Side-chain substitutions in a minibinder against a Chryseobacterium protein

The target is a chalcone isomerase domain-containing protein from Chryseobacterium, possibly a single domain of it, and the binder has 63 residues.

Target sequence: MKNVFMLALIFCASFCFAQKEDLKKTIKEESIGGSLDFTKTIEEKYSSAPFIRFGDILYNKKDFAILFWGAKVKHLGIESLDEAIKLWEEIHKKKLTKSENKALKTGFETKFE

Starting design: DEENRELILYEIKGPDGRKYFLPIIVPKGKPPTKERLKRALERLRDFYTPREYEMMKEGIERL

The predicted pose of the binder on its target:
Amino acid sequence: MKNVFMLALIFCASFCFAQKEDLKKTIKEESIGGSLDFTKTIEEKYSSAPFIRFGDILYNKKDFAILFWGAKVKHLGIESLDEAIKLWEEIHKKKLTKSENKALKTGFETKFE
Amino acid sequence: DEENRELILYEIKGPDGRKYFLPIIVPKGKPPTKERLKRALERLRDFYTPREYEMMKEGIERL
Repeated sequence: MKNVFMLALIFCASFCFAQKEDLKKTIKEESIGGSLDFTKTIEEKYSSAPFIRFGDILYNKKDFAILFWGAKVKHLGIESLDEAIKLWEEIHKKKLTKSENKALKTGFETKFE
Repeated sequence: DEENRELILYEIKGPDGRKYFLPIIVPKGKPPTKERLKRALERLRDFYTPREYEMMKEGIERL
């Protein structure tokens, strides 16, 4: 009884870890040039505007694309802002600037319906 | 419970001729209903100026 319960917990934890790693792999593969790269989409959708207002902040188009990326990875199941930040910096091989960090945080933390 | 949902930027054409974009979670492959668009816009009302909100609201009503 006790050993079967412990084996079930180990299996559940291993499965959850594998699903989380599959999600991160997908995000890494799709964030540049893929379905999670919103730079061209944002530039096309806002072609006539230099800035996009969202809440109290005016975002340039590049930063708004990062905002939407943050929203998407939250929706896809990234659990914390710290994870999203690390993942973005790993993918783009650079540190977020202050404005980029704010954009990512806003997208990740906004509750969309 | 709704595992096939996605976050999109839905395009709304305002009466001013401008395009507005509403982040909204929808079932994959299904366009959002007018009522769903209204609900999503109201949730994000504070993220738009009053003018943007009115243009988007009217754009949805014209669907």

The binder's first strand lays Leu7 and Leu9 against target helices, around Phe68. Its second strand places Phe21 against target Lys45 and Tyr46, and Pro23 and Ile25 against target Phe112. Its first helix presents Arg36 and Arg43 to target Glu113, Leu44 to target Phe112, and Phe47 to target Phe54, Gly55 and Thr110.

All structures and binding effects here are model predictions, and experiments might show otherwise. Each candidate is made from, and compared with, the parent sequence, meaning the best design so far. Substituted residues always belong to the binder.

1. Against the parent sequence, the Ile25 to Leu variant ties on predicted affinity. Both isomers pack from the second strand against target His75, Phe112 and Glu113 and form a main-chain hydrogen bond with Glu113. The site appears to accept either branching pattern at this size. Ile25 stays.

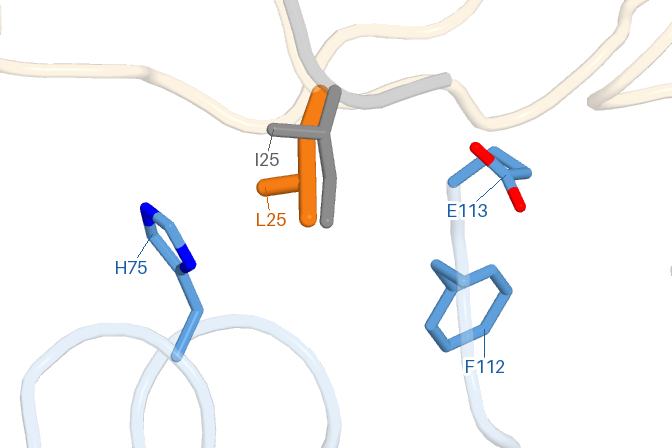
Ile25 to Leu beside target His75, Phe112 and Glu113, with the old side chain gray, the new one orange and target residues blue, as in all close-ups. Dashes in these pictures mark polar contacts in a single prediction; some don't hold up in repeat predictions, and the text doesn't count them.

2. It seems that Arg43 to Glu is unfavorable to predicted binding. The helical arginine forms a salt bridge with target Glu113, whereas the variant cannot be placed reliably on the target. Reversing the charge probably turns attraction into repulsion.

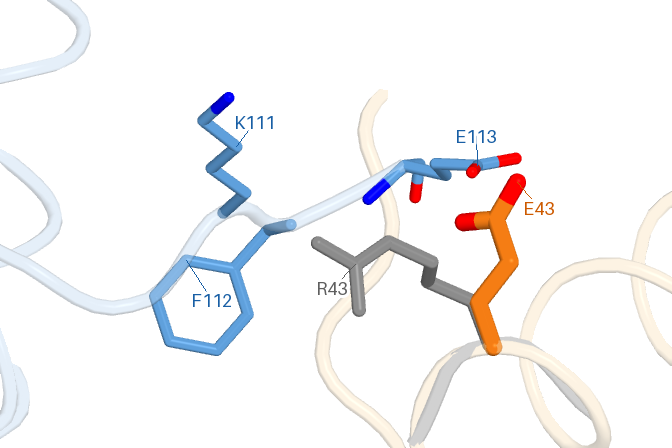
Arg43 to Glu, overlaid on the parent's pose, with target Lys111, Phe112 and Glu113.

3. In the Leu7 to Pro variant, modelled recognition of the target is poorer. Leucine nestles among target Phe68, Ala71, Lys72, His75 and Phe112, and its backbone hydrogen-bonds to Lys72. No dependable arrangement emerges with proline, which has less reach and may also distort the strand.

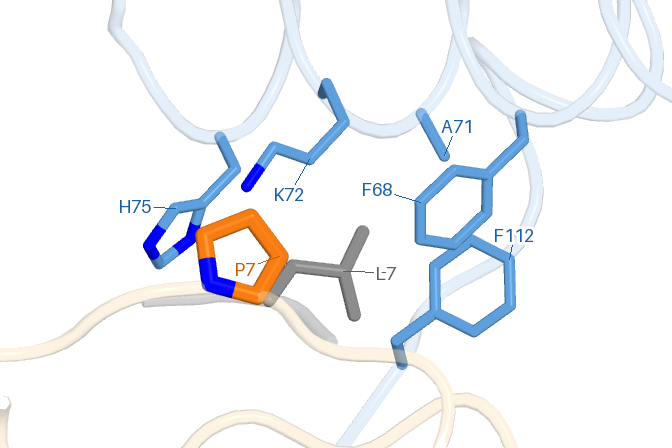
Leu7 to Pro, overlaid on the parent's pose, with target Phe68, Ala71, Lys72, His75 and Phe112.

4. For Arg36 to Phe, the predicted binding outlook is likely neutral. The ring still rests on target Glu113 but cannot make arginine's hydrogen bond to that residue's backbone, and contacts along the binder's first strand rearrange. The bond appears dispensable, though the substitution is not kept.

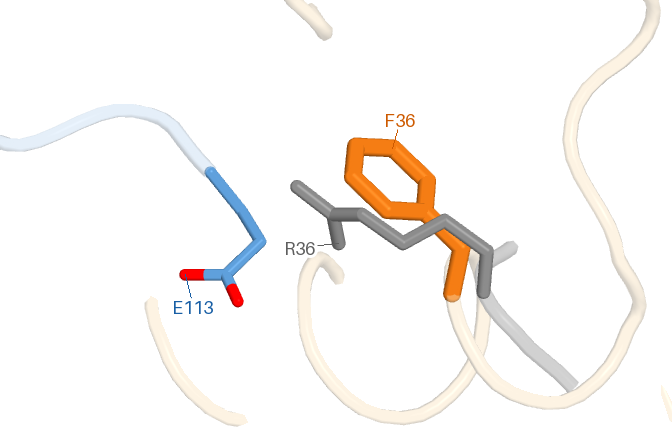
Arg36 to Phe beside target Glu113.

5. The form carrying Phe21 to Tyr and Arg36 to Lys is expected to grip the target more tightly. Tyrosine preserves ring packing against target Lys45 and Tyr46 and adds a hydrogen bond to the Lys45 backbone. Lys36 only grazes target Glu113, which binder Ala40 now contacts. The added hydroxyl is a plausible cause, but neither substitution is isolated. Both enter the parent sequence.

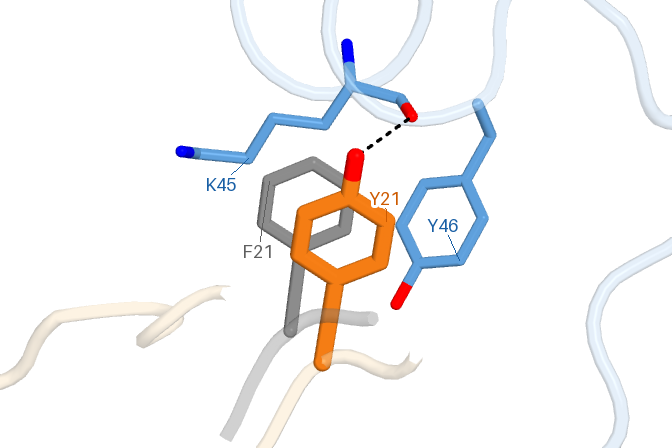
Phe21 to Tyr beside target Lys45 and Tyr46.

6. Tyr21 to Lys can be regarded as a large downgrade to predicted binding, and the position of the binder becomes uncertain. Lysine probably cannot replace the ring's broad contact with target Lys45 and Tyr46, and it brings like charges together.

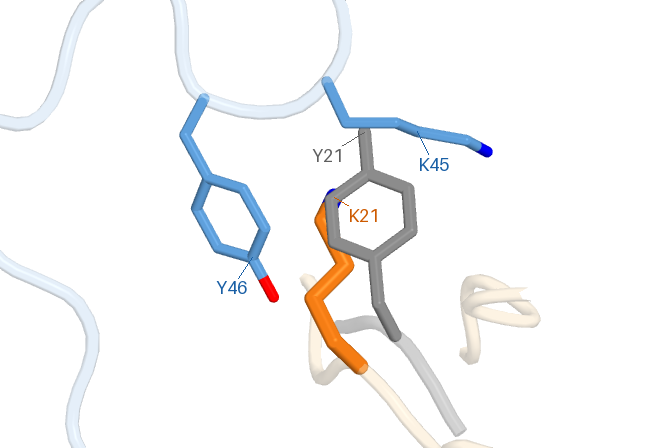
Tyr21 to Lys beside target Lys45 and Tyr46.

7. Against the parent sequence, the Ile25 to Pro variant loses heavily on computed affinity, with no convincing complex. Proline lacks an amide hydrogen and constrains the strand, so it may disrupt both the main-chain bond to target Glu113 and the packing on His75 and Phe112.

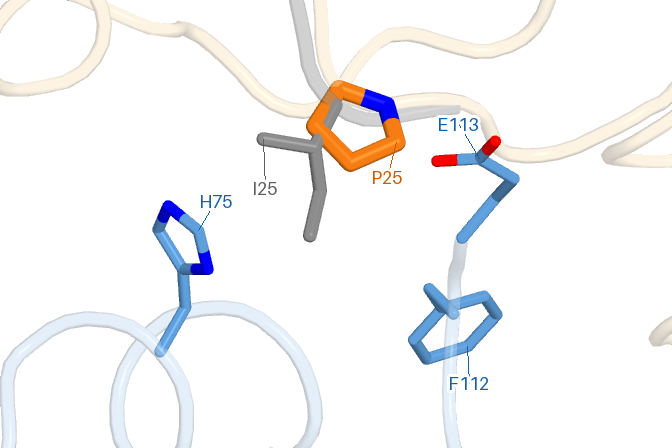
Ile25 to Pro beside target His75, Phe112 and Glu113.

8. It seems that Pro23 to Tyr is strongly unfavorable to predicted binding. In the current parent, this second-strand proline fits against target Phe54 and Phe112. The variant finds no well-defined placement, suggesting too little room for a large ring.

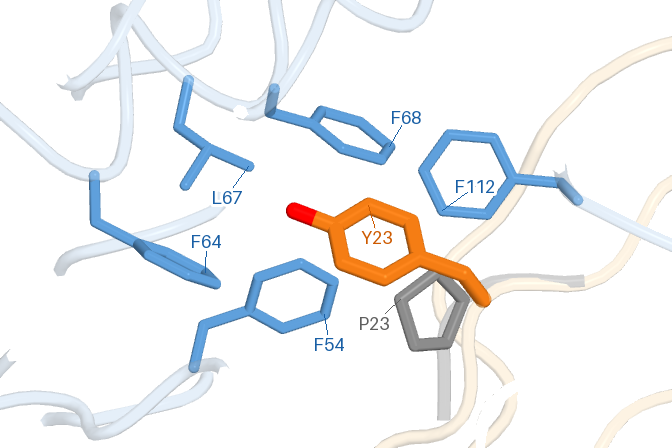
Pro23 to Tyr among target Phe54, Phe64, Leu67, Phe68 and Phe112.

9. With Ile8 to Tyr and Arg43 to Lys together, modelled recognition is poorer. Either residue at position 8 merely brushes target Phe68. Lys43 keeps the salt bridge to target Glu113 and contact with Lys111, but loses arginine's packing on Phe112. Arginine may offer more than charge here, although Tyr8 could also be responsible.

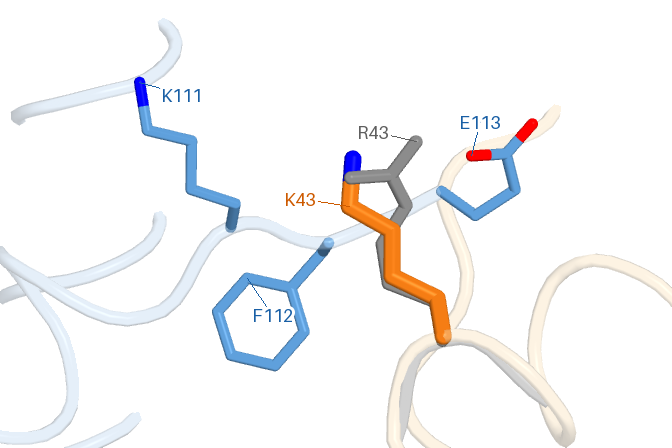
Arg43 to Lys beside target Lys111, Phe112 and Glu113.

10. For Leu7 to Gly, the predicted outlook is strongly negative, and the binder has no reliable orientation. Removing the side chain presumably empties the space among target Phe68, Ala71, Lys72 and Phe112 while loosening the strand.

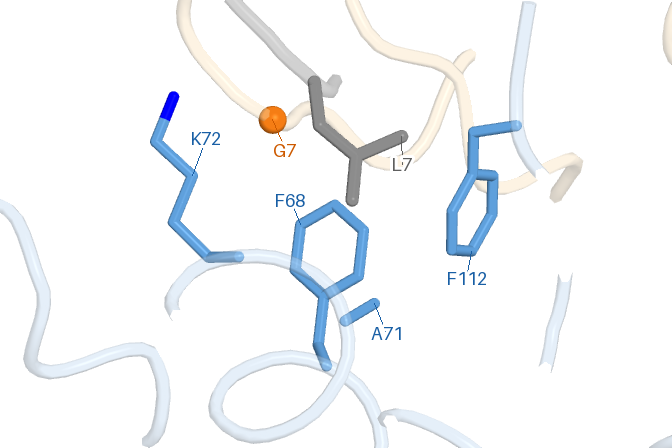
Leu7 to Gly with target Phe68, Ala71, Lys72 and Phe112.

11. The Asn4 to Glu form is expected to hold the target more tightly. Neither residue at this loop position makes a lasting target contact. Elsewhere, binder Lys36 replaces binder Arg39 in a salt bridge with target Glu113, but the contacts do not explain the gain. Glu4 is carried forward.

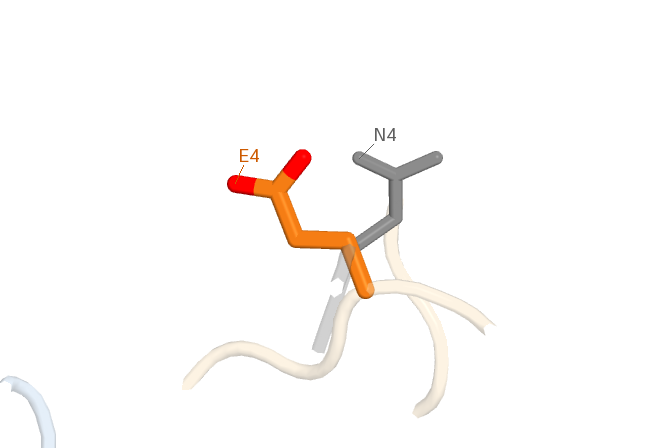
Asn4 to Glu, with no target residue near enough to draw.

12. Ile25 to Val amounts to a downgrade in predicted binding. Valine keeps the contacts with target His75, Phe112 and Glu113, including the main-chain bond. Since leucine is tolerated, the smaller valine probably just fills the site less completely.

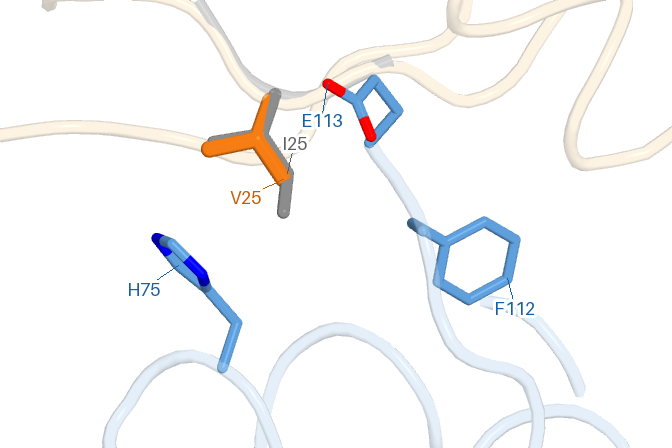
Ile25 to Val beside target His75, Phe112 and Glu113.

13. Against the parent sequence, the variant with Tyr21 to Val and Glu52 to Gln loses greatly on predicted affinity and cannot be positioned with confidence. Glu52, in the second helix, has only marginal contact with target Arg53. Losing the ring against target Lys45 and Tyr46 is the likelier cause, consistent with candidate 6, but the effects are not separated.

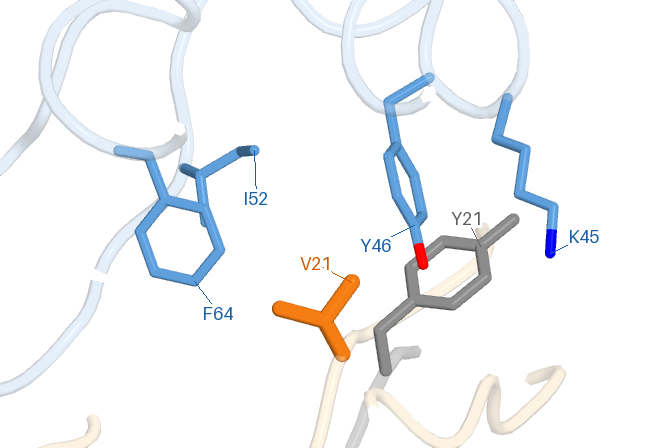
Tyr21 to Val with target Lys45, Tyr46, Ile52 and Phe64.

14. It seems that Leu7 to Val is highly unfavorable to computed binding, leaving the complex ill-defined. Valine is hydrophobic and suits strands, so this result, alongside proline and glycine, suggests that leucine's length and shape matter for reaching target Phe68 and Phe112.

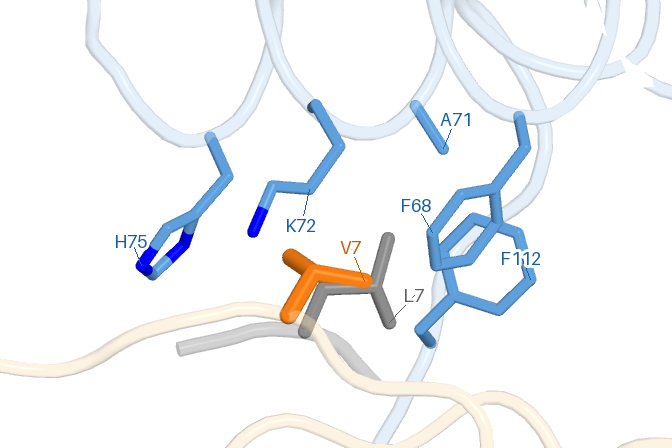
Leu7 to Val with target Phe68, Ala71, Lys72, His75 and Phe112.

15. With Glu6 to Arg and Phe47 to Leu together, modelled recognition is far poorer, and no trustworthy placement results. Position 6, in the first strand, lies at the fringe of target Lys72 and His75, where arginine may be repelled. Leucine may also fit less well than phenylalanine against target Phe54, Gly55 and Thr110. Either could account for the loss.

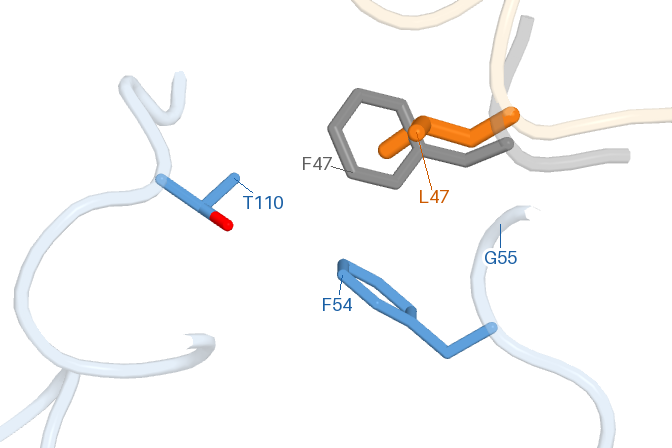
Phe47 to Leu beside target Phe54, Gly55 and Thr110.

16. For Glu6 to Asp, the predicted outlook is likely positive. Glutamate hardly reaches target Lys72 and His75, whereas aspartate forms a salt bridge with Lys72. The shorter side chain seems to position the same charge better. Asp6 joins the parent sequence.

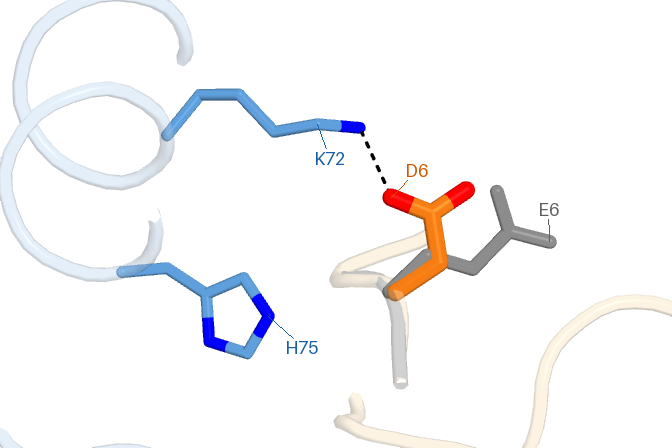
Glu6 to Asp beside target Lys72 and His75.

17. The Phe47 to Arg form is expected to grip the target more tightly. Arginine gives up contact with target Thr110 but retains packing on Phe54 and Gly55 and the main-chain bond to Gly55. On the same helix, binder Arg39 regains its salt bridge to target Glu113, and Lys36 packs against that glutamate. An aromatic ring thus seems unnecessary, and the gain may be partly indirect. Arg47 is adopted.

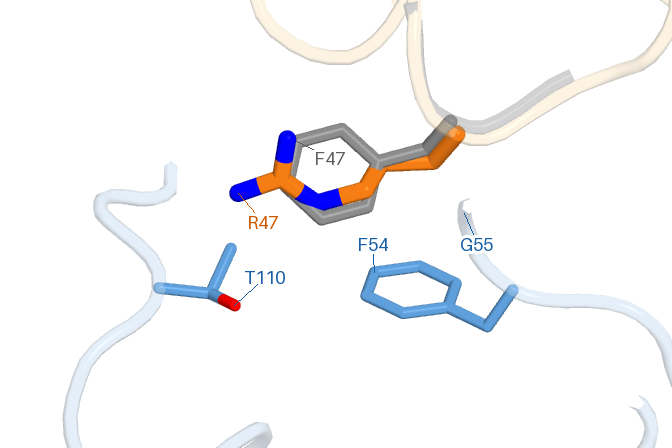
Phe47 to Arg beside target Phe54, Gly55 and Thr110.

18. Tyr48 to Phe can be regarded as neutral for predicted binding. Neither ring at this loop position engages the target consistently, so the hydroxyl probably contributes little. Tyr48 remains.

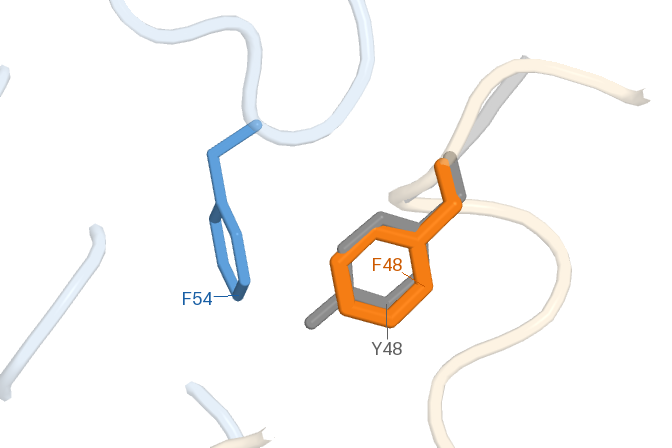
Tyr48 to Phe near target Phe54.

19. Against the parent sequence, the Ala40 to Asn variant loses on predicted affinity. Asparagine exchanges the helical alanine's packing on target Glu113 for a hydrogen bond to its backbone, and binder Arg47 gains one to target Thr110. However, binder Lys36 and Arg39 lose their contacts with Glu113, including the Arg39 salt bridge. The larger residue may displace more useful neighbors.

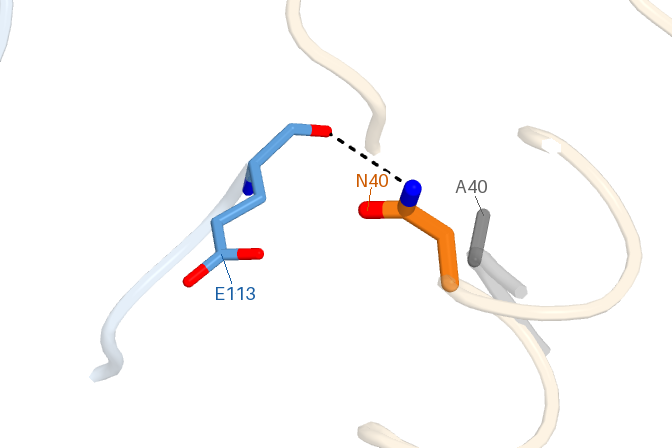
Ala40 to Asn beside target Glu113.

The best design overall is candidate 17, which combines Asn4 to Glu, Glu6 to Asp, Phe21 to Tyr, Arg36 to Lys and Phe47 to Arg. It is predicted to bind far better than the starting design, with a confidently modelled interface.

Final design: DEEERDLILYEIKGPDGRKYYLPIIVPKGKPPTKEKLKRALERLRDRYTPREYEMMKEGIERL

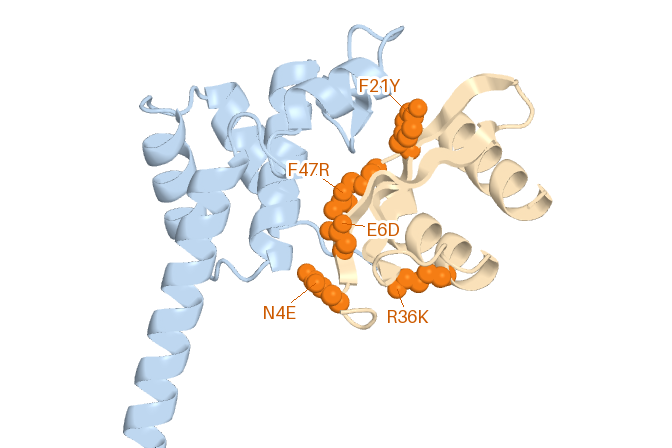
The final complex, with the target pale blue, the binder pale orange and side chains that differ from the start as orange spheres.

The predictions favor closely fitted hydrophobic side chains around target Phe68 and Phe112: leucine at binder position 7, compact proline at 23, and isoleucine or leucine at 25. Binder Leu9 and Leu44 also pack here but are not varied. Against target Lys45 and Tyr46, they favor an aromatic ring at 21, with tyrosine able to add a hydrogen bond.

Around this core, they favor aspartate at 6 for target Lys72, arginines at 39 and 43 with a small alanine at 40 for target Glu113, and arginine at 47 against target Phe54 and Gly55. Glutamate at 4 helps for unclear reasons, while 36 and 48 appear tolerant. The predictions argue against smaller side chains or proline at 7 and 25, a bulky ring at 23, loss of the ring at 21, asparagine at 40 and negative charge at 43.